Mutating a minibinder against a DUF2442 domain-containing protein

The target was a DUF2442 domain-containing protein from Methylococcales.

Target sequence: MRTATTTETHQALGIIPSAPWRVLNIKIEPCHRLQVTFMDGSTGWVDLSQWLRSGRIDGSIFEALREEDFFRLAAVELGVITWPNGADLSPDAMYDALQQSAEWKPS

Starting binder sequence: QSLADDIRDLLRRNPRPSASQIVAIVQKHGLPTDREGALAVAEAFRRAGDTEVARAVLEHFLDNPPPDFSRKGPAGDRRELRRFVKEALRRLQ

Predicted complex (target, then binder):
């Protein structure tokens, strides 16, 4: 009797290799900015300064990101940019934006 | 009957199923689209001895969240999904 290999099982399940929008690593920059490298090797810059100034995040978990010392604690967990309080960024929204421009500056 | 129901039925009949048995059920339903299905499929592969496949199922689930997650602007709102997948992955170790 033949046992399926891991590769045969992945193919039969239709599991796509790691999503391209998985974040591989980040570089934290001053003024609420990040340089992001994705699993597919693409890179871009994210500037959260405008969004963090907006009233749209008032009362949310994202208020803490206004403080530079806290912002610098950003890390990648399971392909997602996250902060110690649990705040995170949408990797697919970020990826889609950075496929169209070298910089994403959400409002 | 849901993907999770079919997987649990399989595990009742065969506590250590073959990968082929699990694949047949997943092919019928598609890959899991909810937490219950993701856990059931991952557990079935773990019991089959295919921990690497179990891990891949969980990671795929996180990478391909329900459409509501993908429509939120900068906010990811994935904390609970990440906690869920992280704990599920930890249990495979």
């Amino acid at each position: 009797m033949r046992t399926a290999t891991t590769t045969e099982t992945h193919q039969a399940l239709g599991i796509i290799p790691s999503a391209p929008w998985r974040v591989l690593n980040i570089k934290i920059e001053p003024c609420h900015r990040l340089q992001v490298t994705f699993m597919d090797g693409s890179t871009g810059w994210v500037d959260l300064s405008q969004w963090l100034r907006s009233g749209r995040i008032d009362g949310s978990i994202f208020e803490a990101l206004r403080e530079e010392d806290f912002f610098r604690l950003a890390a990648v967990e399971l392909g997602v940019i996250t902060w110690p309080n649990g705040a995170d960024l949408s990797p697919d929204a970020m990826y889609d934006a950075l496929q169209q421009s070298a910089e994403w500056k959400p409002s | 009957q849901s993907l999770a129901d079919d997987i649990r039925d399989l595990l009742r009949r065969n506590p250590r199923p073959s990968a082929s048995q699990i694949v047949a059920i997943v092919q019928k339903h598609g890959l899991p689209t909810d937490r219950e299905g993701a856990l059931a499929v991952a557990e079935a592969f773990r019991r089959a001895g295919d921990t690497e496949v179990a891990r891949a199922v969980l990671e795929h689930f996180l990478d391909n969240p329900p459409p509501d997650f993908s429509r939120k602007g900068p906010a990811g709102d994935r904390r609970e999904l990440r906690r869920f997948v992280k704990e599920a992955l930890r249990r495979l170790q």

All structures and binding outcomes here were computed, and none was measured.

I'd call V85W a heavy loser for predicted binding, and it was dropped. V85, in the binder's fifth helix, had rested against target L78, whereas the mutant could not be placed on the target with confidence. Tryptophan was probably too large for a spot that suited a compact hydrophobic side chain.

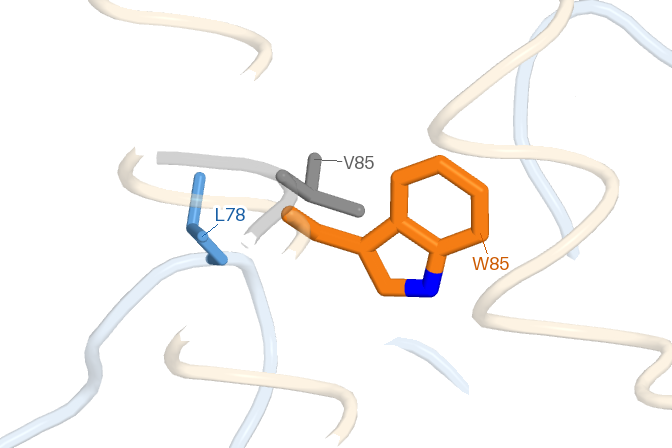
V85W beside target L78, with the old side chain in gray, the new one in orange and the target in blue. In every panel, a dashed line is a polar contact in that particular model; the text follows the consensus of the predictions, so the two can differ.

My guess from the model was that F45Y left binding about unchanged, and it was not adopted. In the third helix, F45 had touched target T9 and L13, while tyrosine reached only T9. Binder V23 also lost L13, so some packing there seemed dispensable.

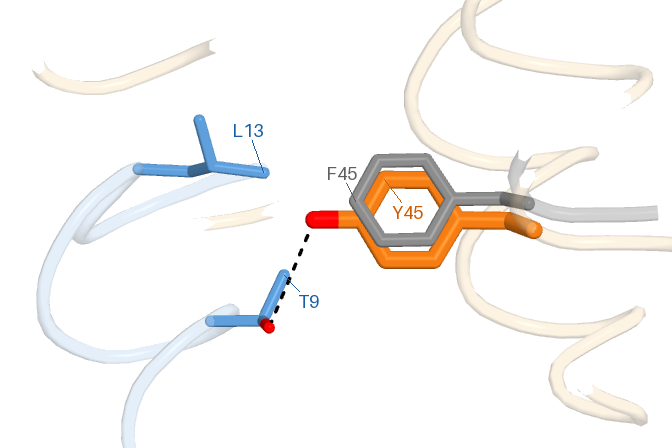
F45Y with target T9 and L13.

Taken on its own, E59L appeared to disfavor binding in the prediction and was discarded. E59, in the fourth helix, had only grazed target R22. Leucine packed against it, but binder D63 lost its own packing there and its backbone hydrogen bond to target W21, and binder G76 lost its backbone bond to target D88. The new contact may not have repaid those losses.

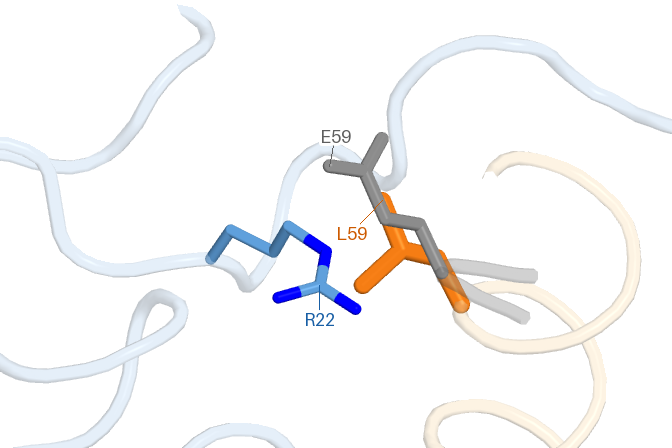
E59L with target R22.

The R82Q form of the binder was predicted to grip the target far less tightly and was rejected. From the fifth helix, R82 had formed salt bridges with target E77 and D88, packed on V80, T82 and D88, and hydrogen-bonded to T82 and the G86 backbone. Glutamine kept only the bond to target T82. This acidic patch seemed to need arginine's reach and positive charge.

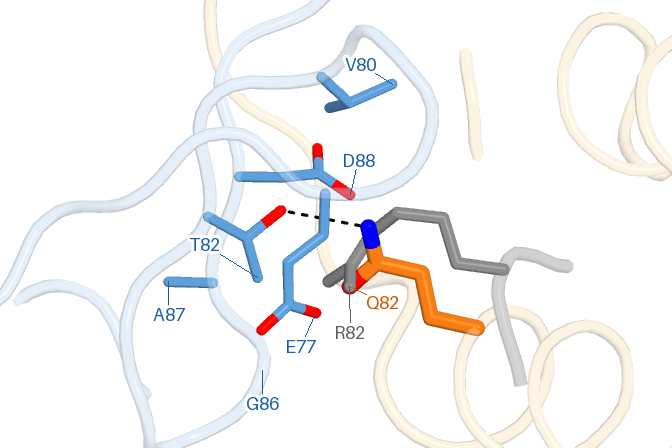
R82Q with target E77, V80, T82, G86 and D88.

Introducing N64L/F69S/D77Q/R78W decreased the predicted affinity, so the parent sequence stood. All lay in the binder's long loop, where N64 and F69 gave up only faint contacts with target W21 and S90. Q77 lost the backbone hydrogen bond to target D88, and W78 still lay against target P91 but neither bonded to D88 nor paired with D92. The polar losses were a plausible cause, though no single mutation could be blamed.

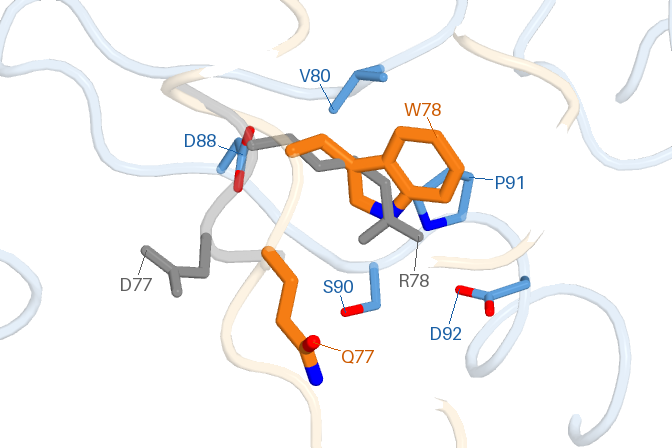
R78W and D77Q with target V80, D88, S90, P91 and D92.

I'd call S70N a winner for predicted binding, and this mutant became the parent sequence. In the same loop, serine had brushed target D92, and asparagine brushed target S90 instead. Such marginal contacts did not explain the gain.

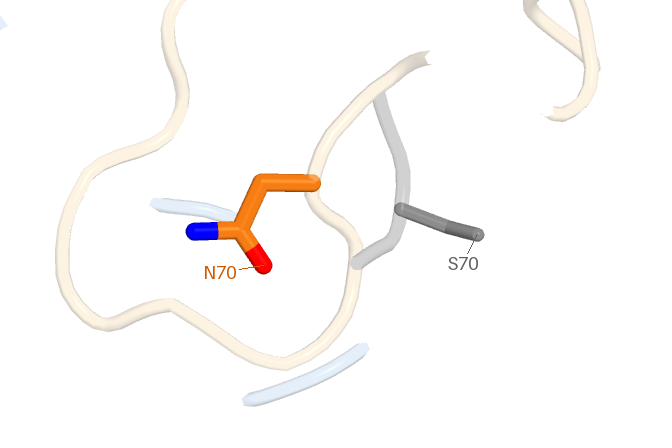
S70N, with the old binder overlaid on the new pose and no target residue near enough to draw.

My guess from the model was that H60Y weakened binding greatly, and it was dropped. H60, in the fourth helix, had packed on target I15, which tyrosine hardly reached, and binder V53 lost touch with target H10. The larger ring may have fitted poorly against this end of the target.

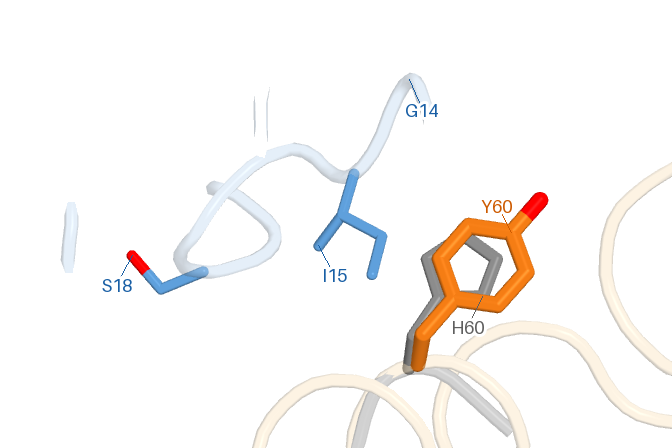
H60Y with target G14, I15 and S18.

Taken on its own, D77Y appeared strongly to disfavor predicted binding and was not kept. Tyrosine preserved this loop position's backbone hydrogen bond to target D88 and added packing on target W21, V80, S90 and P91. However, neighboring binder R78 lost its backbone bond to D88, and binder D63 stopped packing on target R22. The ring may have made its contacts by disturbing more valuable ones.

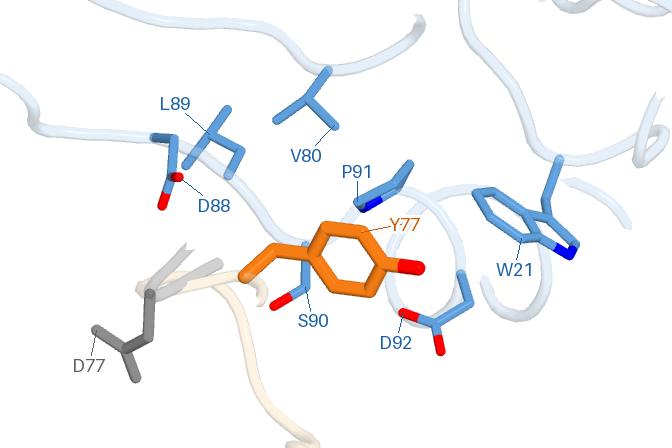
D77Y with target W21, V80, D88, S90 and P91.

The V26A form was predicted to grip the target about as tightly, leaving the parent sequence in place. Shortening this second-helix side chain nearly removed its contact with target L13. Binder L31 picked up L13, which may have compensated.

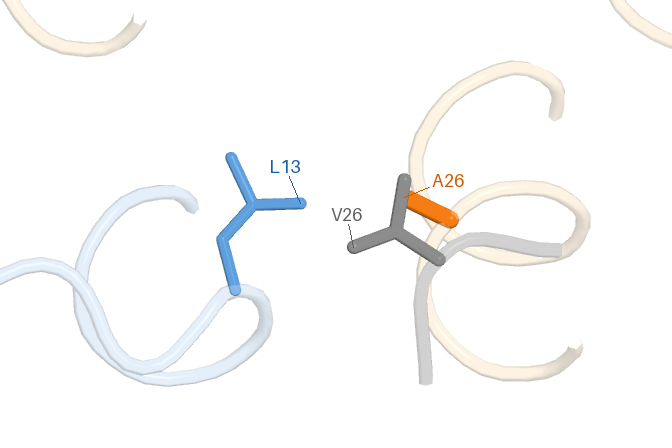
V26A with target L13.

Introducing L31Y left the predicted affinity essentially unchanged, and it was not retained. In the loop after the second helix, tyrosine lay against target I15 just as leucine had. The position evidently had room for a ring, but this one found no new partner.

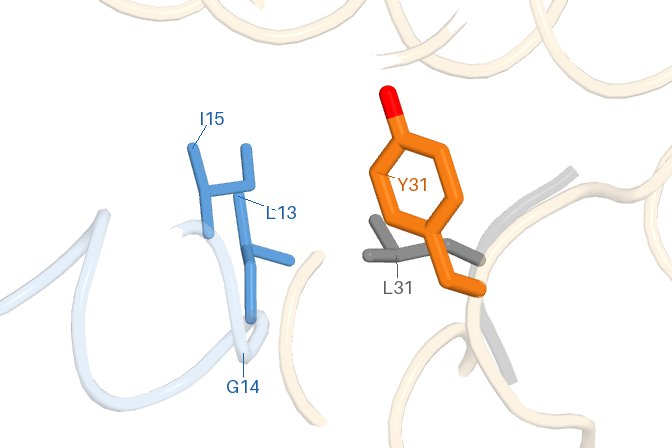
L31Y with target L13, G14 and I15.

I'd call D63S a loser for predicted binding, and it was discarded. D63, in the fourth helix, had packed on target A19 and R22, made a backbone hydrogen bond to W21 and formed a salt bridge with R22. Serine merely touched target W21. A negative charge facing the target's arginine was probably worth keeping.

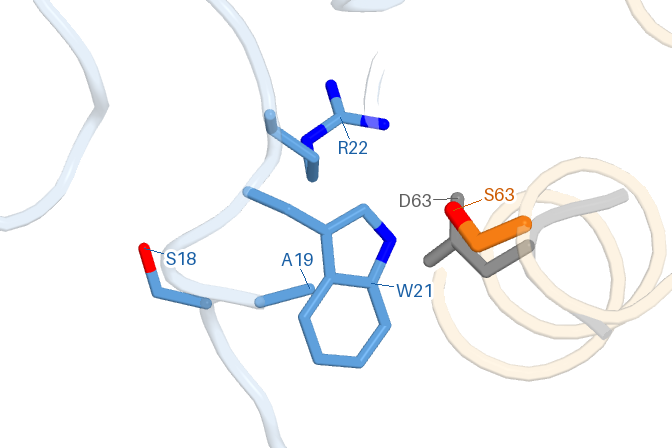
D63S with target A19, W21 and R22.

My guess from the model was that R78S weakened binding sharply, so it was rejected. In the long loop, R78 had bonded through its backbone to target D88, packed on P91 and formed a salt bridge with D92. Serine replaced all this with a side-chain hydrogen bond to D88, and binder R79 lost its backbone bond to that residue too. Serine was likely too short, and lacked the charge, to hold the loop down.

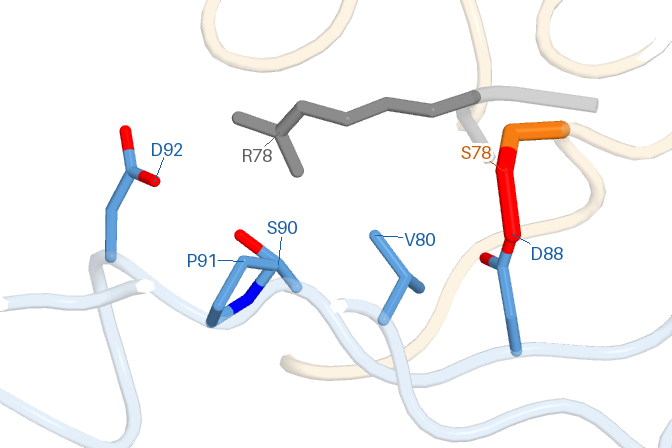
R78S with target D88, P91 and D92.

Taken on its own, L31Q appeared binding-neutral in the prediction and was not carried forward. Glutamine traded packing on target I15 for a hydrogen bond to the target L13 backbone. Like L31Y, it suggested a tolerant position.

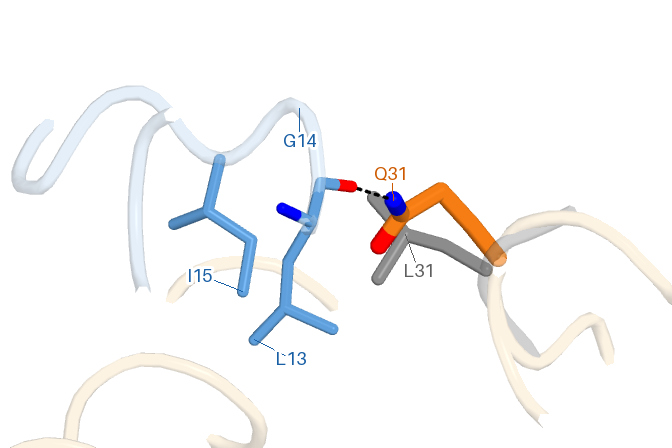
L31Q with target L13, G14 and I15.

The E59M form was predicted to grip the target more tightly, and it became the parent sequence, retaining S70N. Where glutamate had skimmed target R22, methionine packed on both R22 and target L78. Binder D63 lost some packing but kept its polar contacts. Leucine had reached only R22, so the benefit probably came from a longer, flexible side chain that could extend to L78, rather than from hydrophobicity alone.

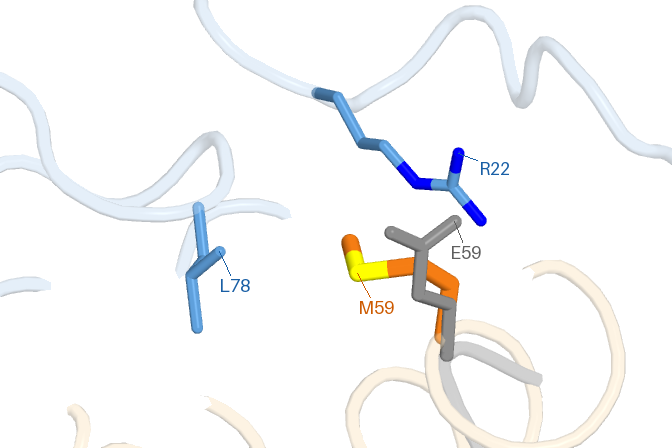
E59M with target R22 and L78.

Introducing R71W greatly decreased the predicted affinity, and it was dropped. In the parent sequence, this loop arginine made a backbone hydrogen bond to target S90 and a salt bridge with D92. Tryptophan found no stable partner. Binder R78 also lost its salt bridge with target D92, and binder D77 and R79 lost their backbone bonds to target D88, suggesting a wider disturbance of the loop.

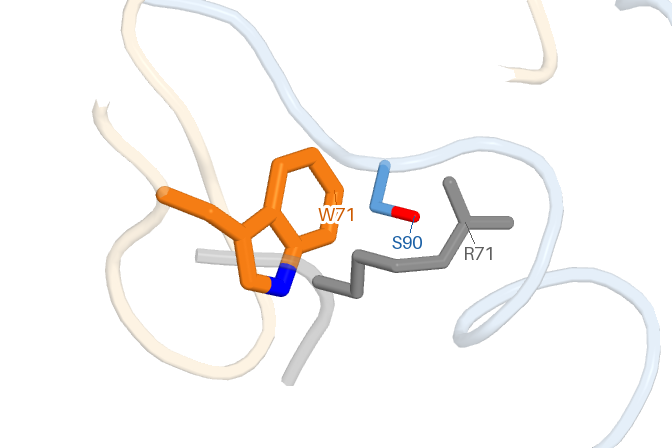
R71W near target S90, with the old binder overlaid on the new pose.

I'd call R78T a loser for predicted binding, so arginine stayed. Threonine kept the backbone hydrogen bond to target D88 and added one from its side chain, which may explain why the penalty was milder than serine's. It still gave up target P91 and D92. Every replacement here, including the earlier tryptophan, had forfeited the salt bridge.

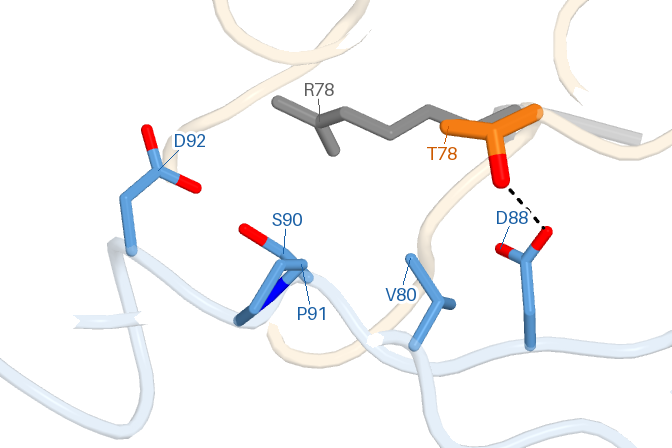
R78T with target D88, P91 and D92.

My guess from the model was that R71F weakened binding severely, and it was discarded. Phenylalanine lost the links to target S90 and D92 and made no lasting contact, this time without changes elsewhere. The loss of arginine's own interactions was therefore the likelier common cause for both aromatic mutants.

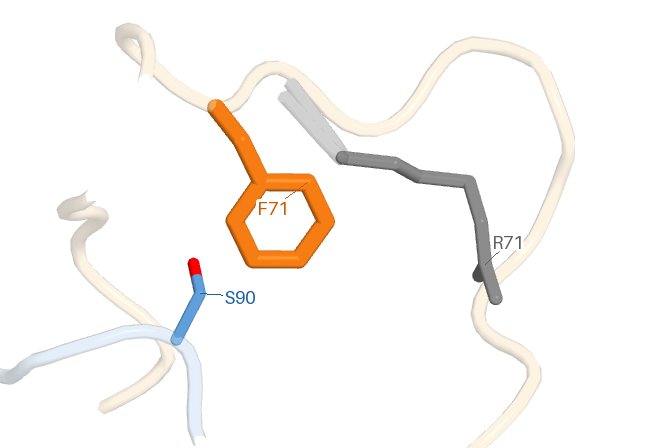
R71F near target S90, with the old binder overlaid on the new pose.

Taken together, V23A/L31F/H60N/N70D appeared to favor predicted binding, and the mutant became the parent sequence. The binder shifted on the target. In the second helix, A23 gave up target L13 and only grazed I15. F31 moved from target L13 and I15 to I16 and P17, N60 moved from I15 to I16, and D70 lost the faint touch on target S90. Binder V26 and Q27 now packed on target I15, and binder F45 on target A12. The new fit against this hydrophobic stretch may have been better, but no mutation could be credited separately.

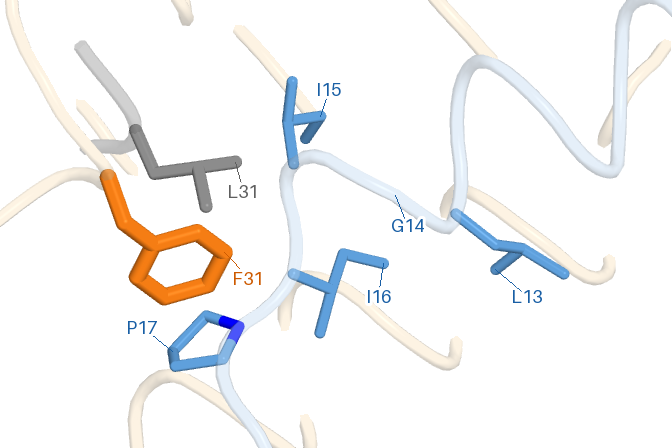
L31F with target L13, I15, I16 and P17.

That mutant was the best overall and was predicted to bind far better than the start, with a confidently modelled interface. Relative to the starting binder, it carried V23A/L31F/E59M/H60N/S70D.

Final binder sequence: QSLADDIRDLLRRNPRPSASQIAAIVQKHGFPTDREGALAVAEAFRRAGDTEVARAVLMNFLDNPPPDFDRKGPAGDRRELRRFVKEALRRLQ

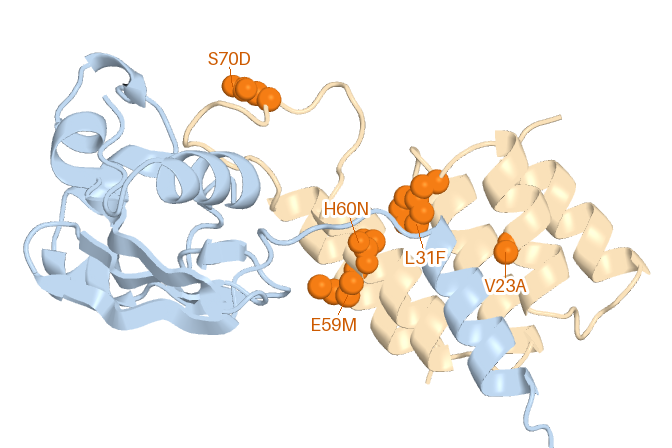
The final complex, with the target in pale blue, the binder in pale orange and side chains that differ from the start as orange spheres.

Overall, the predictions favored arginines facing the target's acidic residues: binder R82 at target E77 and D88, and binder R71 and R78 at target D92. They also favored an acid at binder position 63, opposite target R22. Between these anchors, the long loop laid binder P74 on target W51, W104 and P106, and binder A75 on target W51 and F62. Those positions were never varied, but they belonged to a run of backbone hydrogen bonds to target D88 and S90 that seemed worth preserving.

Around target L78, the predictions favored a flexible methionine at binder position 59 and a compact valine at 85, alongside binder L62. The target's stretch from T9 to P17 took mostly hydrophobic packing and tolerated changes at binder positions 26, 31 and 45. The changes to avoid were removing the anchoring charges, placing leucine at binder position 59, and putting large aromatic side chains at binder positions 60, 71, 77 or 85, even where they added contacts.